Student: Which surface of the target does this nanobody cover?

Tutor: A patch of helices and adjoining loops on a DUF3102 domain-containing protein from Acetobacteraceae. All structures and binding effects here are computed rather than measured.

Student: I number each chain sequentially, without an antibody scheme.

The target is: MSRRLKLDAPPPPVLIEGDARVHALKAAKSEPQRAEEFVSEISRLWSRAQGAFLEIGQLLIRAKDVLPHGEYMAAVEAELPFSARTAYQLREAARWAMSGLVPMERLPGAYSTIYLLSTLEPPLLQEAEQDGLIRPELKRAELIEWRRRKGRGDDGRDERRARLDQLRRQRARLEEEIARLEAELEHP

The starting binder is: EVQLLESGGGEVQPGGSLRLSCAASGFTFSNYPMSWYRQAPGKQREWVSVIGIDGYAHYAESVKGRFTISRDNAKNTLYLQMSSLRAEDTAVYYCAKAKRSGLVFFNPGFLYWGQGTLVTVKP

Structure prediction before any mutation:
């Protein structure tokens, strides 16, 4: 089943005046020549982009606080250019960054890495600090690999907790049954 | 100069409750995460709880569900509400603040400490 025919002879792309992306593509104010100059400028722009993601997260927190729940959800699901999952991660990264638990200057640049740090339970966060992971240069992949070596993964955590609770309930039921049988054997 | 003054310690029966306070001065209290540590006789000082500037709280597993950390920024005061106290909770409790260098609160060598307040849970 085909929902759309492909274009047969597209004209060359035309940049649209007024689009912020068009302005960014046309801006050539610096002309780096050396590796250190390229690294400096690229790093600066990267930092601004990541800061914008944290600002978005902060705004999402405020929107969730001031809007009726149904109105907030409708905006996230229908109006904004990202998923509810992305909105959640942006909020959690911003909240955790604002908490001050880790000084801002030590946080990774990428909001997604900040989010992953925020999912560490306190003992694991302490191990991450002791192992030198809490630094601005931390890459998301490095954190994922470090966590794998510690034997924990985000995807399995809720399932493991559910399984533990199930086993605890089974144990309690078995203990009740044992006690009942012991009492029956004492009083024929 | 940073000053942290703990109070509210005392003797209590097992299962009892106490509320610890930490009066802070010498810095903008509302701008810093704050934490509680404790040190039992003959043991190393251990982390108990931390609260972020926005009220986000974390707890050591041994005290989860029994202790509640809170802060009152208007009064420059940190609190620890302790409930369901056990003999192993007997310790000197310390209020702590990170030093200006931006060090993580989990590194005790980089914290300012109060004088401590003794909590004794009778056997």
């Amino acid at each position: 089943m085909s929902r759309r025919l492909k274009l047969d002879a597209p004209p060359p792309p035309v940049l649209i005046e007024g689009d912020a992306r068009v302005h960014a593509l046309k801006a050539a104010k610096s002309e780096p020549q050396r590796a250190e100059e390229f690294v400096s400028e690229i790093s600066r722009l990267w930092s601004r982009a990541q800061g914008a993601f944290l600002e978005i997260g902060q705004l999402l927190i405020r929107a969730k606080d001031v809007l009726p729940h149904g109105e907030y959800m409708a905006a996230v699901e229908a109006e904004l250019p990202f998923s509810a999952r992305t909105a959640y991660q942006l909020r959690e990264a911003a909240r955790w960054a604002m908490s001050g638990l880790v000084p801002m200057e030590r946080l990774p640049g990428a909001y997604s890495t900040i989010y992953l740090l925020s999912t560490l339970e306190p003992p694991l966060l302490q191990e991450a600090e002791q192992d030198g992971l809490i630094r601005p240069e931390l890459k998301r992949a490095e954190l994922i690999e470090w966590r794998r070596r510690k034997g924990r993964g985000d995807d399995g955590r809720d399932e493991r907790r559910a399984r533990l609770d199930q086993l605890r309930r089974q144990r309690a039921r078995l203990e009740e049954e044992i006690a009942r049988l012991e009492a029956e054997l004492e009083h024929p | 100069e940073v000053q942290l003054l703990e109070s509210g310690g005392g003797e209590v029966q097992p299962g009892g409750s106490l509320r610890l306070s930490c009066a802070a001065s010498g810095f903008t209290f509302s701008n810093y995460p704050m934490s509680w540590y404790r040190q039992a006789p003959g043991k190393q000082r251990e982390w108990v709880s931390v609260i972020g500037i926005d009220g986000y709280a974390h707890y050591a597993e041994s005290v989860k569900g029994r202790f509640t950390i809170s802060r009152d920024n208007a009064k420059n005061t940190l609190y620890l509400q302790m409930s369901s106290l056990r003999a192993e909770d007997t310790a000197v409790y310390y209020c702590a603040k990170a030093k200006r260098s931006g060090l993580v609160f989990f590194n005790p060598g980089f914290l300012y400490w109060g004088q401590g307040t003794l909590v004794t849970v009778k056997p």

Binder G52, in CDR2, grazes target S99 and L101. Would G52F count as affinity-maturing?

Tutor: No, it erodes predicted affinity against the reference, meaning the best design so far. No reliable pose emerges, perhaps because the ring lacks room.

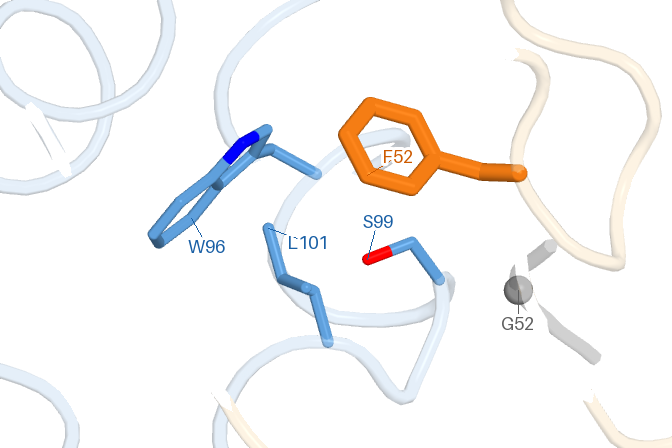
G52F beside target W96, S99 and L101, with the old residue gray, the new orange and the target's blue. Each close-up shows one of several predicted models, with close polar atoms joined by dashes; the text counts only contacts that most of the models share.

Student: Binder P33, in CDR1, rests on target G100 and L101. Does P33T compromise binding?

Tutor: Yes, it is predicted to. The mutant has no convincing pose; proline's compact, rigid ring may suit this loop.

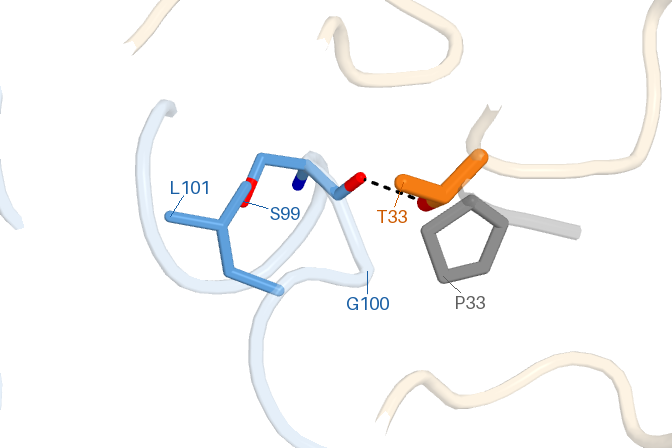
P33T beside target S99, G100 and L101.

Student: Binder V50, in CDR2, contacts target L101. Does binding rise after V50G?

Tutor: No, predicted binding falls and placement becomes uncertain. Glycine probably leaves that hydrophobic leucine less covered.

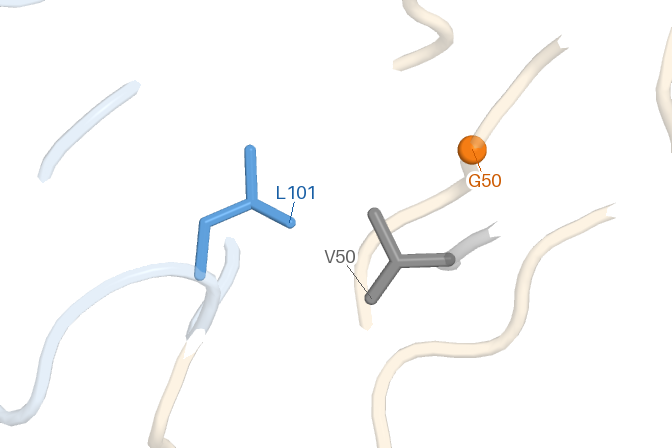
V50G beside target L101.

Student: In CDR3, binder G102 skims target P103, while binder F106 lies against target L125 and Q126. Is G102Y+F106L neutral?

Tutor: No, it is predicted to be detrimental. There is no dependable pose, and neither substitution can be blamed individually.

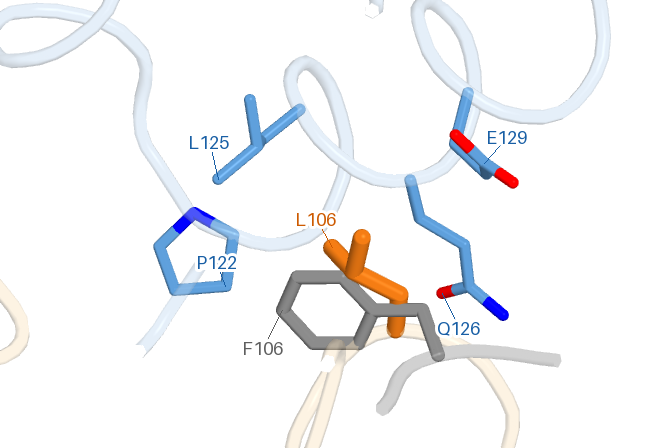
F106L beside target P122, L125, Q126 and E129.

Student: How does F106P, replacing that same ring, rank?

Tutor: Level with the reference in predicted binding, so it isn't kept. Proline only brushes target Q126, while binder D54 gains contact with target M98. The ring seems dispensable.

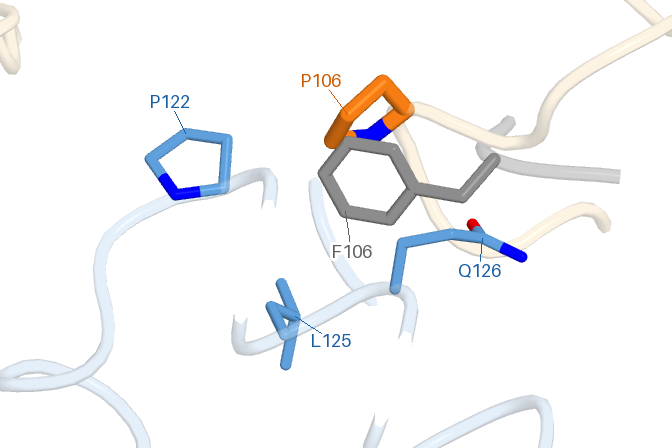
F106P beside target P122, L125 and Q126.

Student: What happens to affinity with P33H+G102H, changing the proline on target G100 and L101 and the glycine near target P103?

Tutor: Predicted affinity falls, with no trustworthy pose. That fits a need for proline, though either histidine could be responsible.

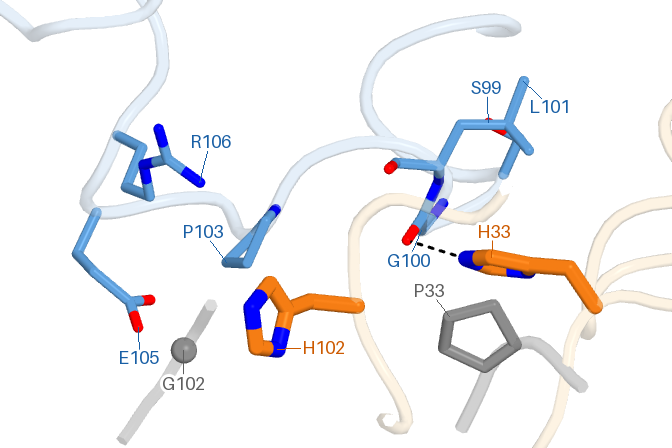
P33H+G102H beside target S99, G100, L101, P103, E105 and R106.

Student: Would F106G, removing the side chain lying on target L125 and Q126, mature affinity?

Tutor: Yes, by prediction, and it becomes the reference. Glycine lightly touches target Q126 and E129, and binder F105 now settles against Q126. Flexibility may let that neighbour fit better.

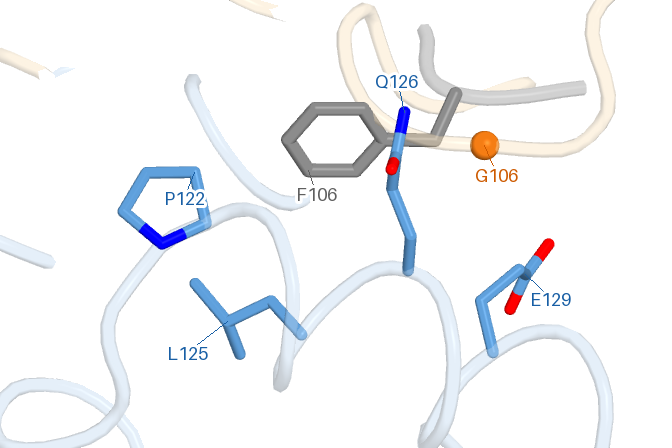
F106G beside target P122, L125, Q126 and E129.

Student: Does G52L, at the glycine grazing target S99 and L101, compromise binding?

Tutor: Yes, modelled binding suffers. Leucine presses on both, but binder P33 and V50 lose target L101, and binder W47 loses target P123. Its bulk apparently displaces existing contacts.

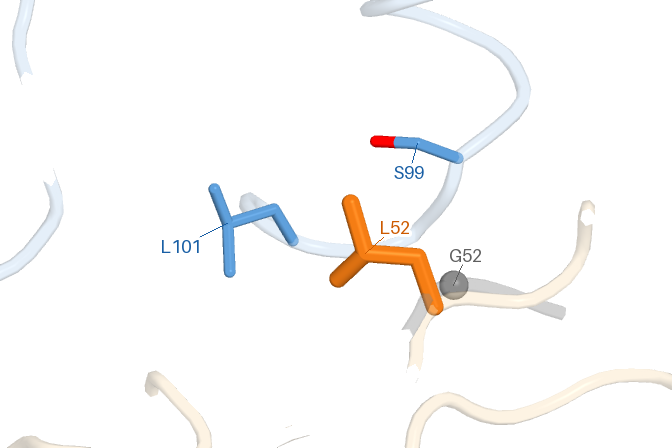
G52L beside target S99 and L101.

Student: Binder D54, in CDR2, leans on target S99. Does binding rise after D54I?

Tutor: No, it is predicted to fall. The pose shifts, putting isoleucine against target V102, L125 and E129, while binder Y56, L103 and F105 lose target R95, I134 and P122, respectively. The hydrophobic side chain may favor a competing arrangement.

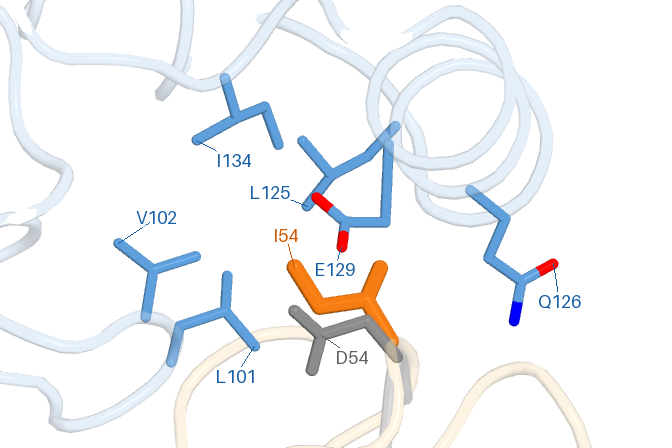
D54I, with the old binder laid onto the new pose, beside target L101, V102, L125, Q126, E129 and I134.

Student: Binder F105 contacts target L101, P122, L125 and Q126, with a backbone hydrogen bond to Q126. Is F105I neutral?

Tutor: No, it is predicted to be beneficial, and joins F106G in the reference. Isoleucine keeps P122, L125 and the hydrogen bond, although binder W47 loses target P123 and binder Y56 loses target W96 and S99. A smaller hydrophobic group may fit better, but the contacts don't explain the gain.

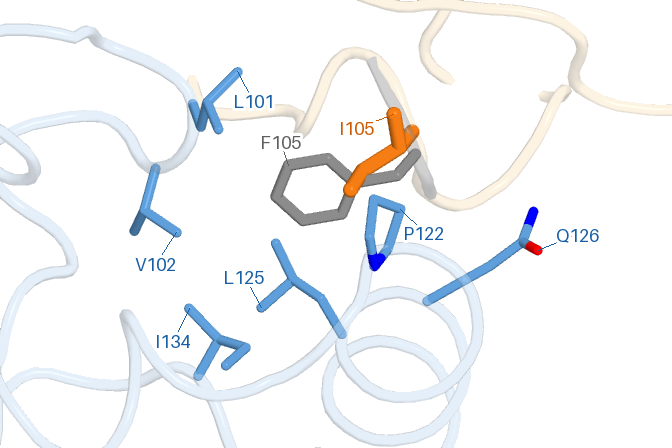
F105I beside target L101, V102, P122, L125, Q126 and I134.

Student: Binder G102 skims target P103 and R106. Where does G102R rank?

Tutor: Level with the reference in modelled binding, and it isn't retained. Arginine also just skims them, suggesting its length goes unused.

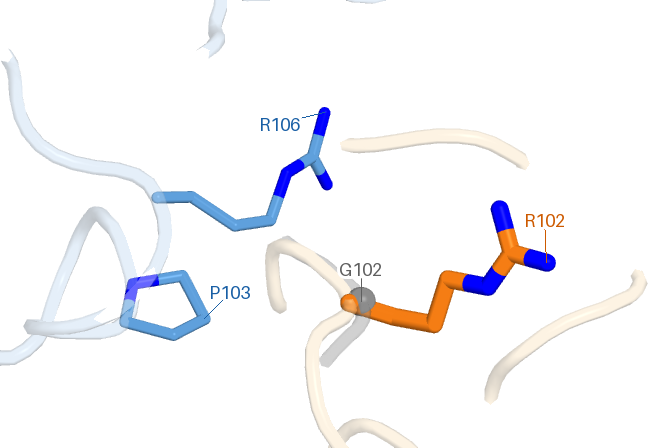
G102R beside target P103 and R106.

Student: Binder S101, in CDR3, hydrogen-bonds to target E105 and, through its backbone, target R106. What happens to affinity with S101G?

Tutor: Predicted affinity holds steady, and serine stays. Only the backbone bond survives, so the hydroxyl probably adds little.

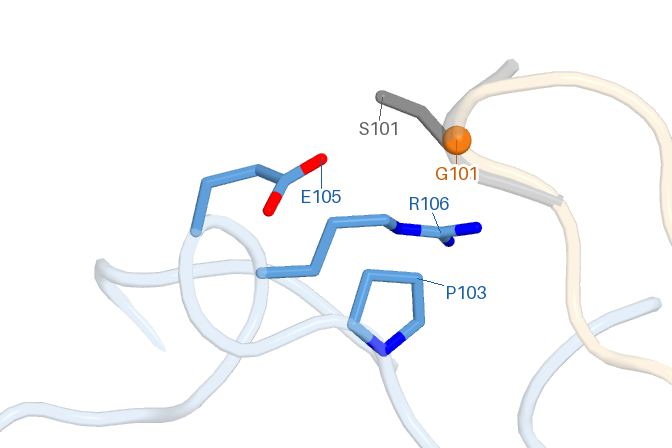
S101G beside target P103, E105 and R106.

Student: Binder D54 touches target S99; binder I105 touches target P122 and L125 and bonds to Q126. Is D54Y+I105H affinity-maturing?

Tutor: No, it erodes predicted affinity severely, leaving no credible pose. Tyrosine's bulk or histidine's polarity on a hydrophobic patch could be responsible.

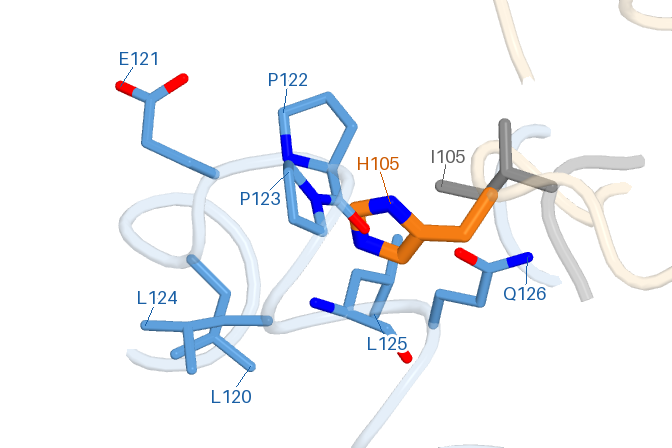
I105H, with the mutant laid onto the earlier pose, beside target L120 through Q126.

Student: Does G52T, replacing the glycine that brushes target S99 and L101, compromise binding?

Tutor: No, it is predicted to match the reference, which stands. Threonine nestles against both, but binder P33 loses target L101 and binder D54 loses target S99, plausibly an even trade.

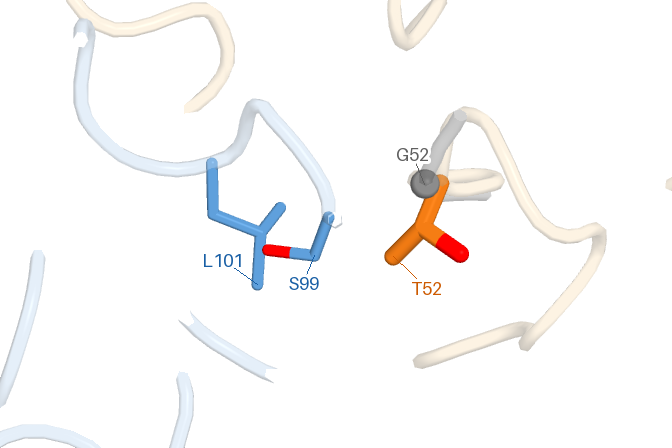
G52T beside target S99 and L101.

Student: Binder V104, in CDR3, scarcely reaches target L101. Does binding rise after V104R?

Tutor: No, predicted binding falls sharply, with no reliable placement. So slight a contact doesn't explain that; a long, charged side chain might disturb the loop.

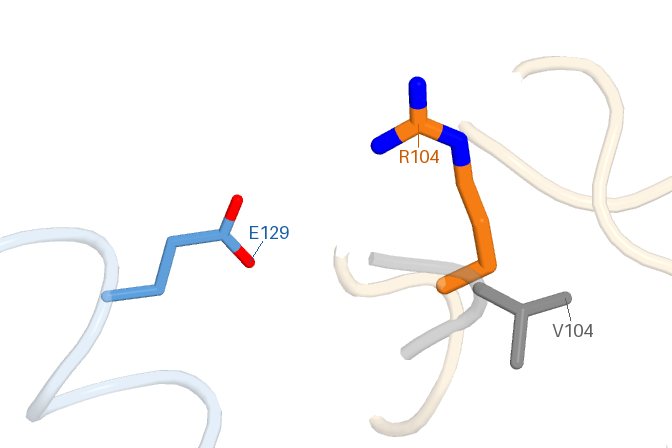
V104R beside target E129.

Student: Binder G52 still grazes target S99 and L101, and binder D54 rests on S99. Is G52T+D54N neutral?

Tutor: No, it benefits predicted binding, and both enter the reference. Threonine sits against S99 and L101, while asparagine hydrogen-bonds to target R95's backbone and contacts target M98 and S99. Binder P33 loses target L101. Since G52T alone is neutral, asparagine likely supplies the gain, at least alongside threonine: its amide can donate a hydrogen bond, unlike aspartate's carboxylate.

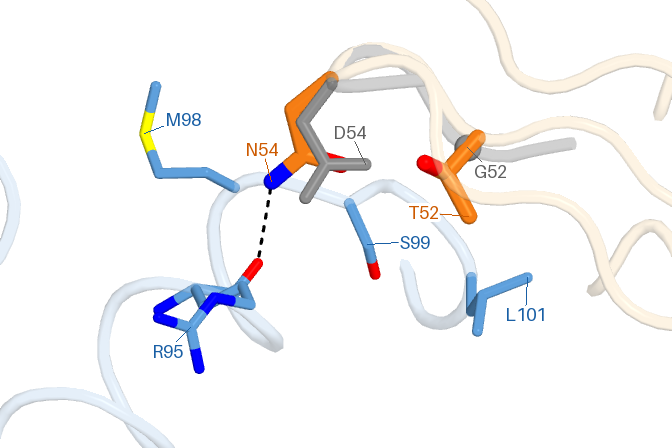
G52T+D54N beside target R95, M98, S99 and L101.

Student: Binder F110, in CDR3, has no lasting target contact. How does F110D rank?

Tutor: Above the reference in predicted binding, so it is kept. Aspartate lies near target E129, where like charges should repel, so the contacts leave this gain unexplained. Binder L103 also loses target P103.

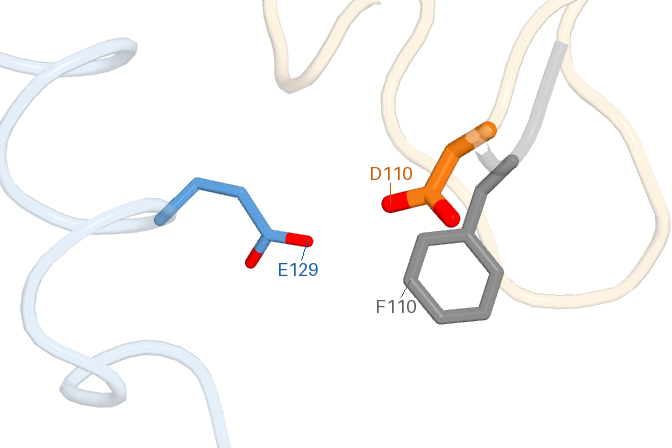
F110D beside target E129.

Student: Which design is best overall?

Tutor: G52T+D54N+F105I+F106G+F110D, with a confidently modelled interface and far better predicted binding than the start.

Its sequence is: EVQLLESGGGEVQPGGSLRLSCAASGFTFSNYPMSWYRQAPGKQREWVSVITINGYAHYAESVKGRFTISRDNAKNTLYLQMSSLRAEDTAVYYCAKAKRSGLVIGNPGDLYWGQGTLVTVKP

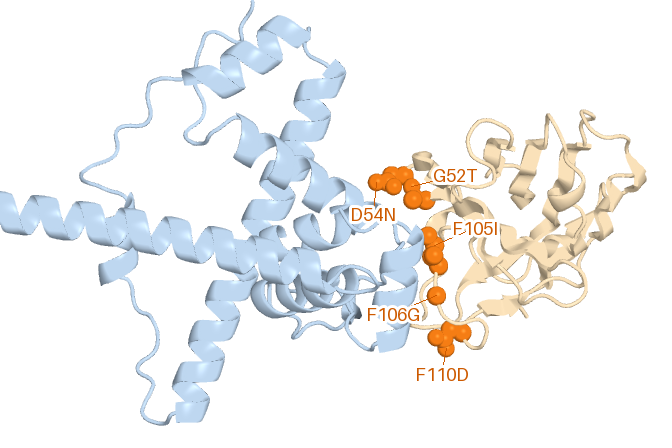
The final complex, with the target pale blue, the binder pale orange and side chains differing from the start as orange spheres.

Student: What does this target want from a binder?

Tutor: The predictions favor compact residues around target S99, G100 and L101: binder P33, V50, and glycine or threonine at 52, with binder I53 bonding backbone to backbone with S99. They favor an amide at binder 54 alongside T52; both N54 and binder Y56 hydrogen-bond to target R95.

They also favor hydrophobic cover, with binder I105 and framework W47 on target P122, and binder L103 on target V102, L125 and I134. Glycine suits binder 106, whose backbone bonds to target Q126, and aspartate suits binder 110, for unclear reasons. At binder 101, the backbone bond seems to suffice.

In the binder, they argue against bulk at 52, replacing P33, stripping V50's side chain, isoleucine at 54 and especially arginine at 104.